Editing a nanobody against a DUF2564 domain-containing protein

The target was a DUF2564 domain-containing protein.

Target sequence: MSYEDGYKNLEQIELAIKAAQHMVGQATHSMDSEQLQAATAALEQAETQFKQALAYQGNIDEAFFAHSSALLDQATHQLEEAQDDYR

Starting nanobody, numbered sequentially along the chain: QVQLQESGGGLVQAGGSLKLSCTASGLISDIFTMGWFRQIARKKREFVASILTIGGITNYLDSVKGRFIISRDDAKNTLYLQMNSLKPEDTAVYYCAASNSVIPLKRASRVDYWGQGTQVTVSS

This is the structural model for those sequences.
């Protein structure tokens, strides 16, 4: 992976995480089943893009990894807590 | 496929220390989080500590903070748990855990690979 490809992957990861966080916020507010399902899919997509970037490990900053992991953790935790209570 | 092998469990008196080890083998390049869980009797497995394989960020169960230290030797693919100031309530089977997920391990449901477990018994 070239330097430019690595940079594009990082931007895509950030965008995917932000999109997932937003969808989780909307879904946990509405508790709509379709929105909850979409939020779950968005989290999975964000993680998939993150793992793809890690396959080219030489370009990923450890601080970026830790921060991105923490953001995904927060969003996943929020979604799981909402679904546990709803059930 | 990932294999996890624990060692270091045993009997220790309250106030004592014990160090657990867990060696990972197999397709370990895709392991991004590792951790320790414990099971007391017939209860569900309780999160104890986790570490990210990149950057080394750790998380701990509140009741073990300051007493337990999770660490990893990247070269040996070995996870450690240093357990200090042990209490009888720490008595449990301790399991090494690993995941292909980049999300820190804090729930048993997110564990992809488990070790066989090692008994830690703390006598009063």
């Amino acid at each position: 992976m070239s330097y430019e490809d690595g940079y594009k992957n990082l931007e895509q990861i950030e965008l995917a995480i932000k999109a997932a966080q937003h969808m989780v916020g909307q879904a946990t507010h509405s508790m709509d089943s379709e929105q909850l399902q979409a939020a779950t899919a968005a989290l999975e997509q964000a993680e998939t893009q993150f793992k793809q970037a890690l396959a080219y490990q030489g370009n990923i900053d450890e601080a970026f990894f830790a921060h991105s992991s923490a953001l995904l953790d927060q969003a996943t935790h929020q979604l799981e807590e909402a679904q546990d209570d709803y059930r | 496929q990932v294999q996890l092998q624990e060692s270091g469990g045993g009997l220790v008196q309250a106030g004592g220390s014990l160090k657990l080890s867990c060696t990972a083998s197999g397709l370990i390049s895709d392991i991004f989080t590792m951790g320790w869980f414990r099971q007391i009797a017939r209860k569900k497995r309780e999160f104890v500590a986790s570490i990210l394989t990149i950057g080394g960020i750790t998380n701990y169960l509140d009741s073990v903070k300051g007493r337990f230290i999770i660490s990893r030797d990247d070269a040996k693919n070995t996870l450690y748990l240093q357990m200090n100031s042990l209490k009888p309530e720490d008595t449990a089977v301790y399991y090494c855990a690993a995941s292909n997920s980049v999300i820190p391990l804090k729930r048993a449901s997110r564990v992809d690979y488990w070790g066989q477990g090692t008994q830690v018994t703390v006598s009063s």

All structures and binding effects described here were computed, and none was measured in an experiment.

The first mutant was I54P/V102G. The binder's I54, in CDR2, lay against target E62 and F65. Its V102, in CDR3, touched target E47, F50 and F65 and made backbone hydrogen bonds to E47 and S69. Edited this way, the binder was predicted to bind far less strongly, and the starting design was kept. The mutant could not be placed reliably on the target. Glycine may have emptied a hydrophobic site and proline may have distorted CDR2, but their effects could not be separated.

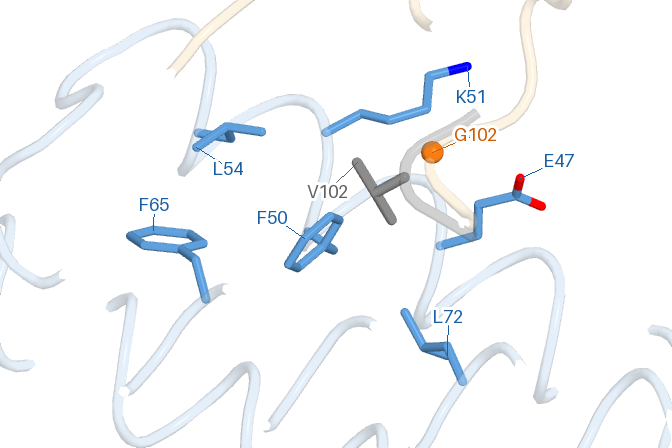
V102G is shown with the old side chain in gray, the new residue in orange and target E47, F50, K51, L54, F65 and L72 in blue. Throughout, dashed lines are the polar contacts of just the one model drawn; the text goes by what most predictions agree on, which may be fewer bonds.

K106R changed a CDR3 lysine that formed a salt bridge with target D73. This mutant's predicted binding was stronger than that of the starting design, and it became the best design so far. R106 kept the salt bridge and also packed against D73, although the binder's P104 lost contact with target S69. Arginine's broad, flat guanidinium group probably offered more contact surface while preserving the charge.

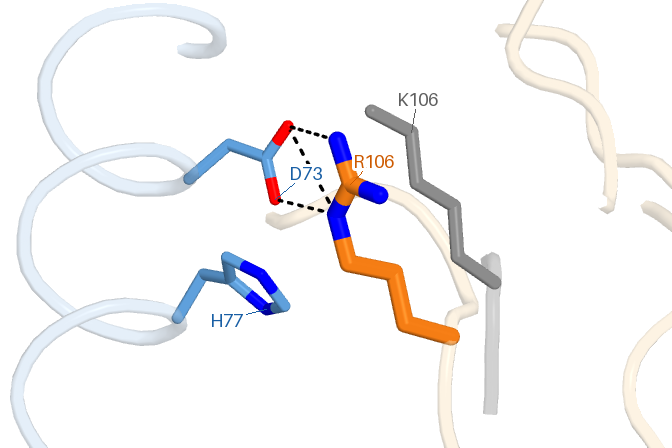
K106R is shown with target D73 and H77.

N59Q/N100R altered a CDR2 residue with no steady target contact and a CDR3 residue with a backbone hydrogen bond to target K51. Per the model, the pair probably lowered affinity, and it was dropped. Q59 still made no lasting contact and R100 kept the backbone bond, but the binder shifted. Its L52 and I54 moved onto target L54, its I54 also traded target E62 for G58, and its F32 left target L54 and F65. Repulsion between R100 and target K51 may have contributed, though neither edit was tried alone.

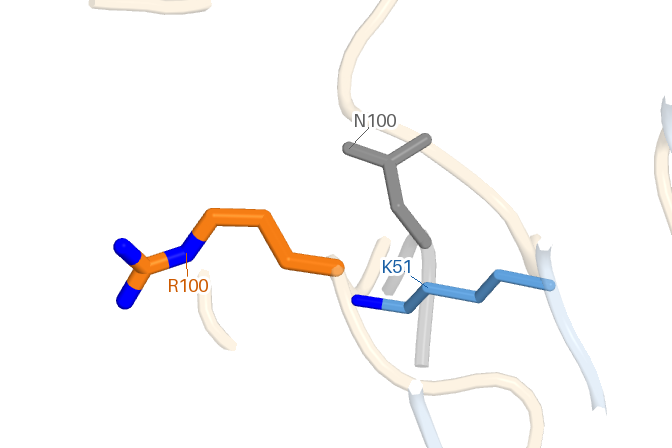
N100R is shown with target K51.

N100P replaced the same asparagine, with its backbone bond to target K51, by proline. Judged against the best design so far, the mutant's modelled hold was neither firmer nor looser, and N100 stayed. The bond survived. Proline has no backbone NH, so the bond presumably used the carbonyl oxygen, which every residue supplies.

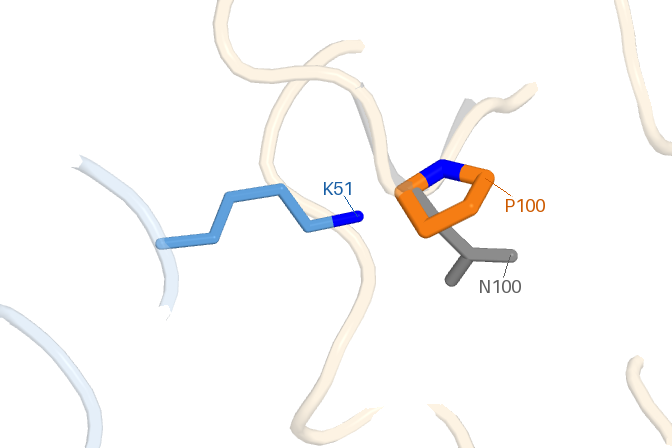
N100P is shown beside target K51.

L52F/I54K changed two CDR2 residues: L52 rested on target F65, and I54 on target I60, E62 and F65. With these edits the binder was expected to bind far less strongly, and neither was kept. F52 reached target F65 and S69, but K54 only grazed target L54, G58 and F65, and the binder's F32 lost F65. Poorer packing on this largely hydrophobic patch was a plausible cause, whether it came from the lysine, the bulkier ring or both.

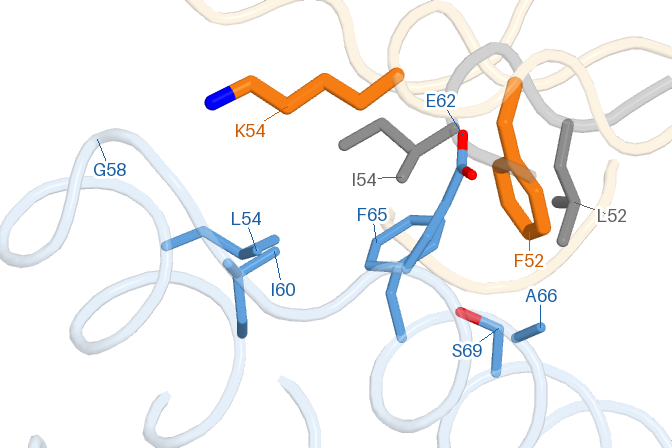
L52F/I54K is shown with target L54, G58, I60, E62, F65, A66 and S69.

R106Y replaced the arginine that packed against target D73 and paired with its charge. The mutant's computed binding was weaker than that of the best design so far, so R106 remained. Tyrosine still touched D73 and hydrogen-bonded to it, but the salt bridge was gone. Taken with K106R, this suggested that the site rewarded positive charge and packing together.

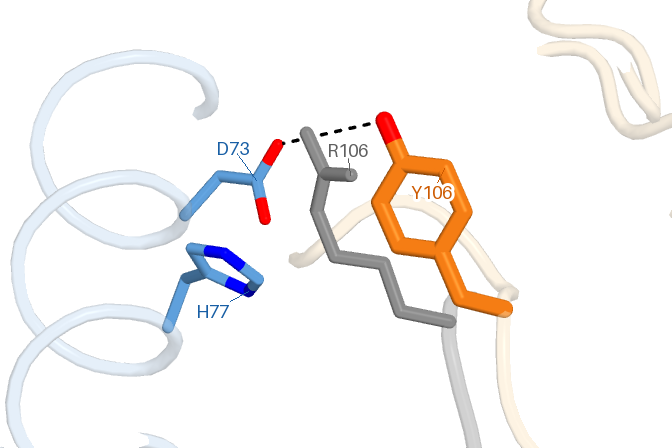
R106Y is shown with target D73 and H77.

In G55L/P104I, the original CDR2 glycine only brushed target E62, and the CDR3 proline lay against target D73. The model indicated that these edits lowered affinity greatly, and they were discarded. L55 contacted target L54, E62 and F65, while I104 touched target S69 and made a backbone hydrogen bond to it. The binder's R107 and R110 gained contacts with target H77 and T76, respectively. However, its F32 and I54 both lost target F65, and I54 exchanged target E62 for L54. The new contacts may have come at the cost of loop shapes that depended on glycine's flexibility or proline's rigidity.

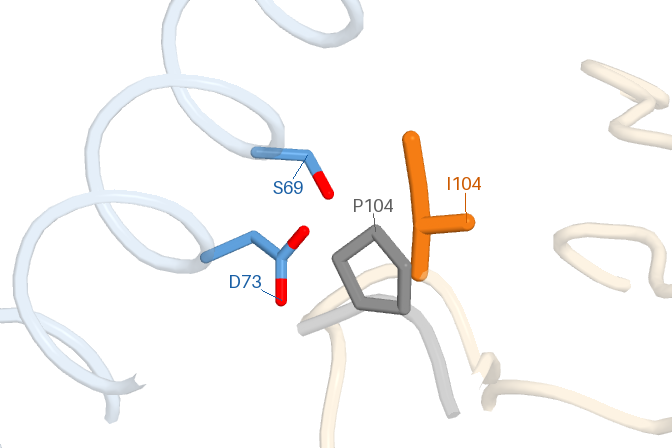
P104I is shown with target S69 and D73.

R107W changed a CDR3 arginine that leaned on target E80 and formed salt bridges with E80 and D84. Against the best design so far, the mutant's predicted hold was looser, and R107 was retained. Tryptophan lay against target H77 instead. That contact apparently did not repay the loss of charge pairing with this acidic stretch of helix.

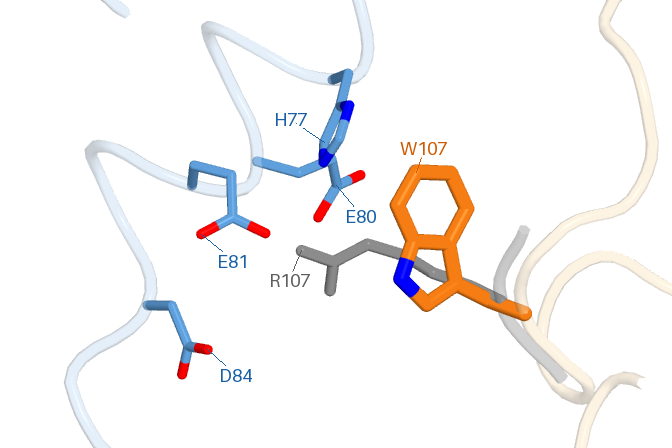
R107W is shown with target H77, E80, E81 and D84.

I54R put arginine in place of the binder's isoleucine that touched target I60, E62 and F65. So edited, the binder was predicted to bind about as strongly, and I54 stayed. R54 packed against F65 alone and formed no salt bridge with E62. Its long side chain may have supplied enough packing to stand in for isoleucine. Positive charge at this position was therefore unlikely to explain the L52F/I54K result by itself.

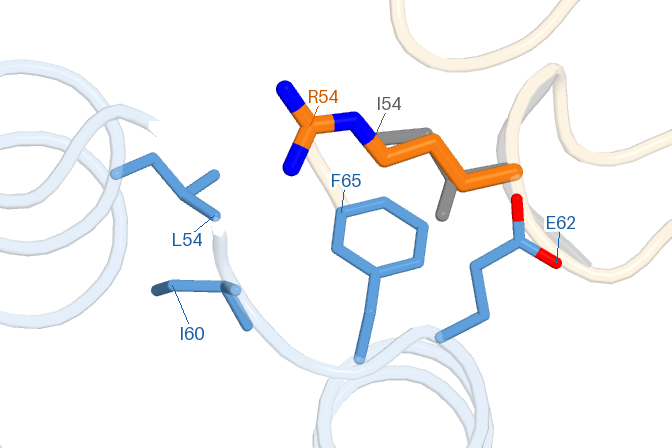
I54R is shown with target L54, I60, E62 and F65.

L52T shortened the CDR2 leucine that rested on target F65. This mutant's modelled binding was on par with that of the best design so far, and the edit was not adopted. The smaller, more polar threonine still reached F65, suggesting that leucine's full bulk was not needed.

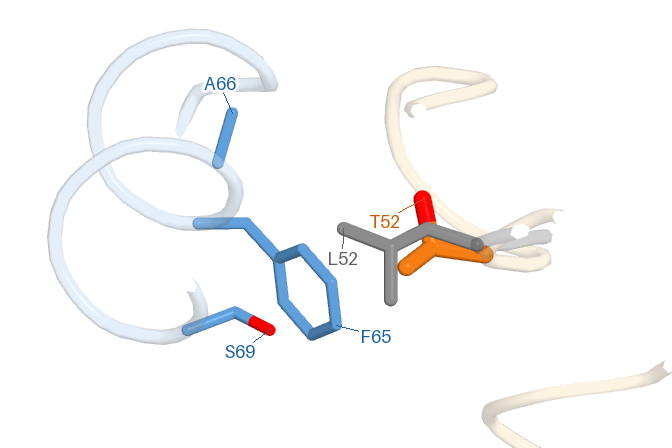
L52T is shown with target F65, A66 and S69.

N100D placed a negative charge on the binder residue whose backbone bonded to target K51. Per the model, it probably left affinity about unchanged, and N100 again stayed. D100 kept the backbone bond and added a salt bridge with K51. The cost of drawing water away from the two charges may have cancelled their attraction.

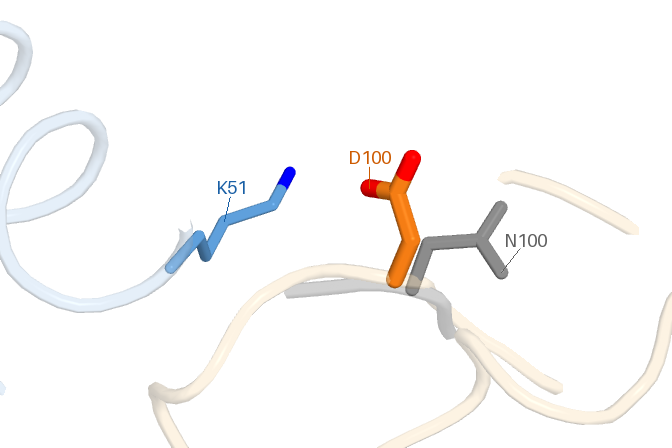
N100D is shown with target K51.

S101K replaced a CDR3 serine that hydrogen-bonded to target E47. Judged against the best design so far, the mutant's computed hold was firmer, and S101K was carried forward with K106R. K101 packed against E47 without forming a salt bridge, while the binder's R110, already paired with target E80, gained a salt bridge with target D73. The benefit could have come from the packing, that new bridge or added positive charge near an acidic surface.

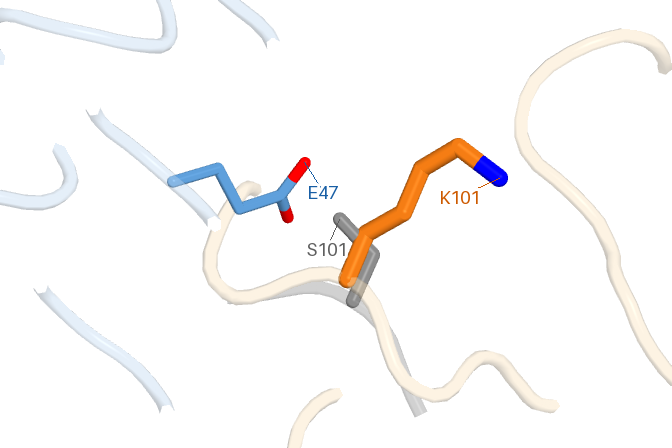
S101K is shown with target E47.

N100V was made on this new background, at the position with the backbone bond to target K51. With valine there, the binder was expected to bind far less strongly, and the edit was rejected. The bond persisted, so the contacts did not explain the drop. Valine branches close to the backbone and might have strained the loop in a way that proline and aspartate had not, although those were tried before S101K.

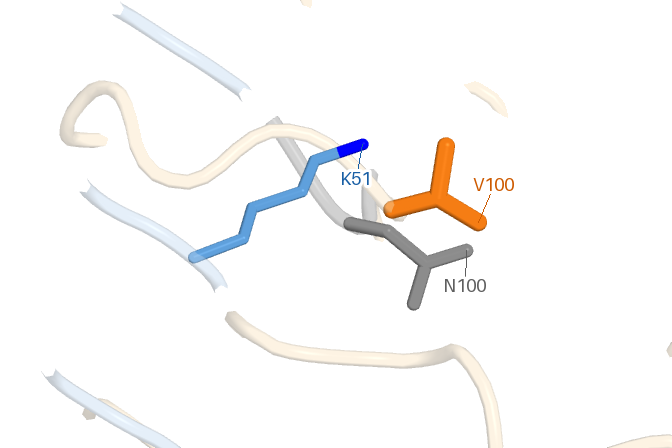
N100V is shown with target K51.

F32R/R107Y changed the CDR1 phenylalanine lying on target L54 and the CDR3 arginine paired with target E80 and D84. According to the model, the pair sharply lowered affinity, and it was set aside. No dependable arrangement of the complex emerged, so new contacts could not be assigned. Losing a hydrophobic contact at one end of the site and salt bridges at the other was a likely cause, but each edit's share was unknown.

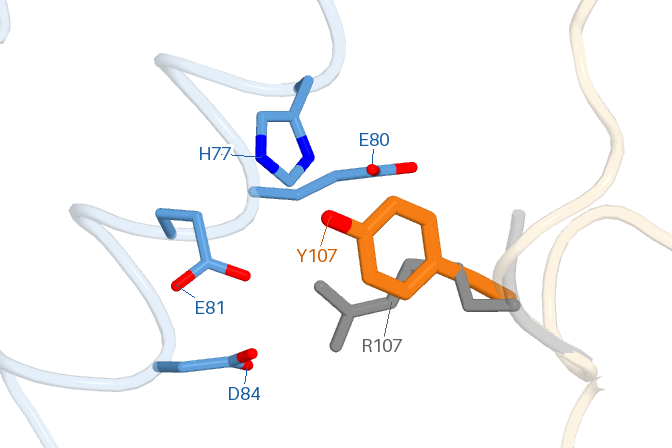
R107Y is shown with target H77, E80, E81 and D84, with the mutant superimposed on the earlier design's pose.

G55A/I103L altered the CDR2 glycine that skimmed target E62 and a CDR3 isoleucine seated against target L72, D73 and T76. Compared with the best design so far, the mutant's predicted hold was looser, and both original residues stayed. L103 touched the same residues as before, while A55 gained target F65 and the binder's I54 lost it. G55L/P104I had shown a similar exchange, hinting that a side chain at position 55 displaced its neighbor, though a poorer fit of L103 was also possible.

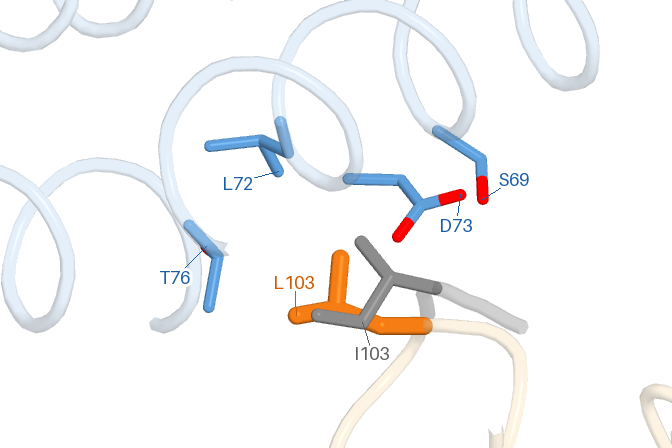
I103L is shown with target S69, L72, D73 and T76.

F32Y/I54F changed the binder's F32, which touched target L54, and its I54, which by then packed only against target F65. With these edits the binder was predicted to bind more strongly, and both were kept. Y32 contacted target K51 as well as L54, and F54 spread across target F50, L54, F65 and S69, while the binder's L52 lost F65. The larger ring at position 54 plausibly covered the hydrophobic patch more fully, but neither edit could be credited alone.

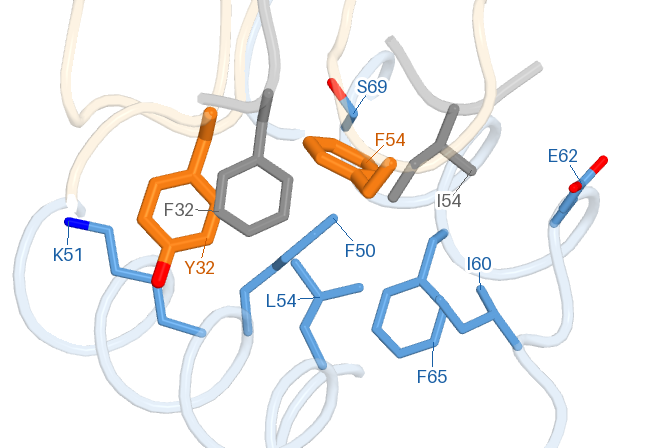
F32Y/I54F is shown with target F50, K51, L54, I60, E62, F65 and S69.

The best design overall carried F32Y/I54F/S101K/K106R. It was predicted to bind far better than the starting nanobody, and its interface was modelled with confidence.

Final sequence: QVQLQESGGGLVQAGGSLKLSCTASGLISDIYTMGWFRQIARKKREFVASILTFGGITNYLDSVKGRFIISRDDAKNTLYLQMNSLKPEDTAVYYCAASNKVIPLRRASRVDYWGQGTQVTVSS

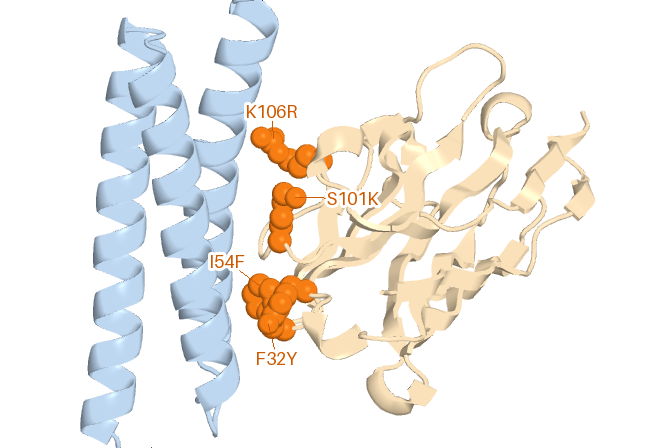
The final complex is shown with the target in pale blue, the binder in pale orange and the side chains that differ from the start as orange spheres.

Overall, the predictions favored a binder that matched two kinds of target surface. On the hydrophobic patch of target F50, L54 and F65, they favored the aromatic pair Y32 and F54, with CDR3's V102 nearby adding nonpolar packing and backbone bonds to target E47 and S69. The binder's I103 and P104 continued the packing toward target L72, D73 and T76. Along the acidic run of target D73, E80, E81 and D84, the predictions favored arginine at binder positions 106 and 107, supported by the unedited R110. Beside target E47, they preferred lysine to serine at binder position 101.

The predictions disfavored aromatic replacements for the binder's R106 and R107, and valine at position 100, where proline and aspartate had been tolerated. Less certainly, because these edits came in pairs, they also argued against enlarging G55, replacing P104, removing the V102 side chain or putting arginine at position 32 or 100. An added contact was not enough by itself: the favored designs kept both the hydrophobic packing and the arginine salt bridges.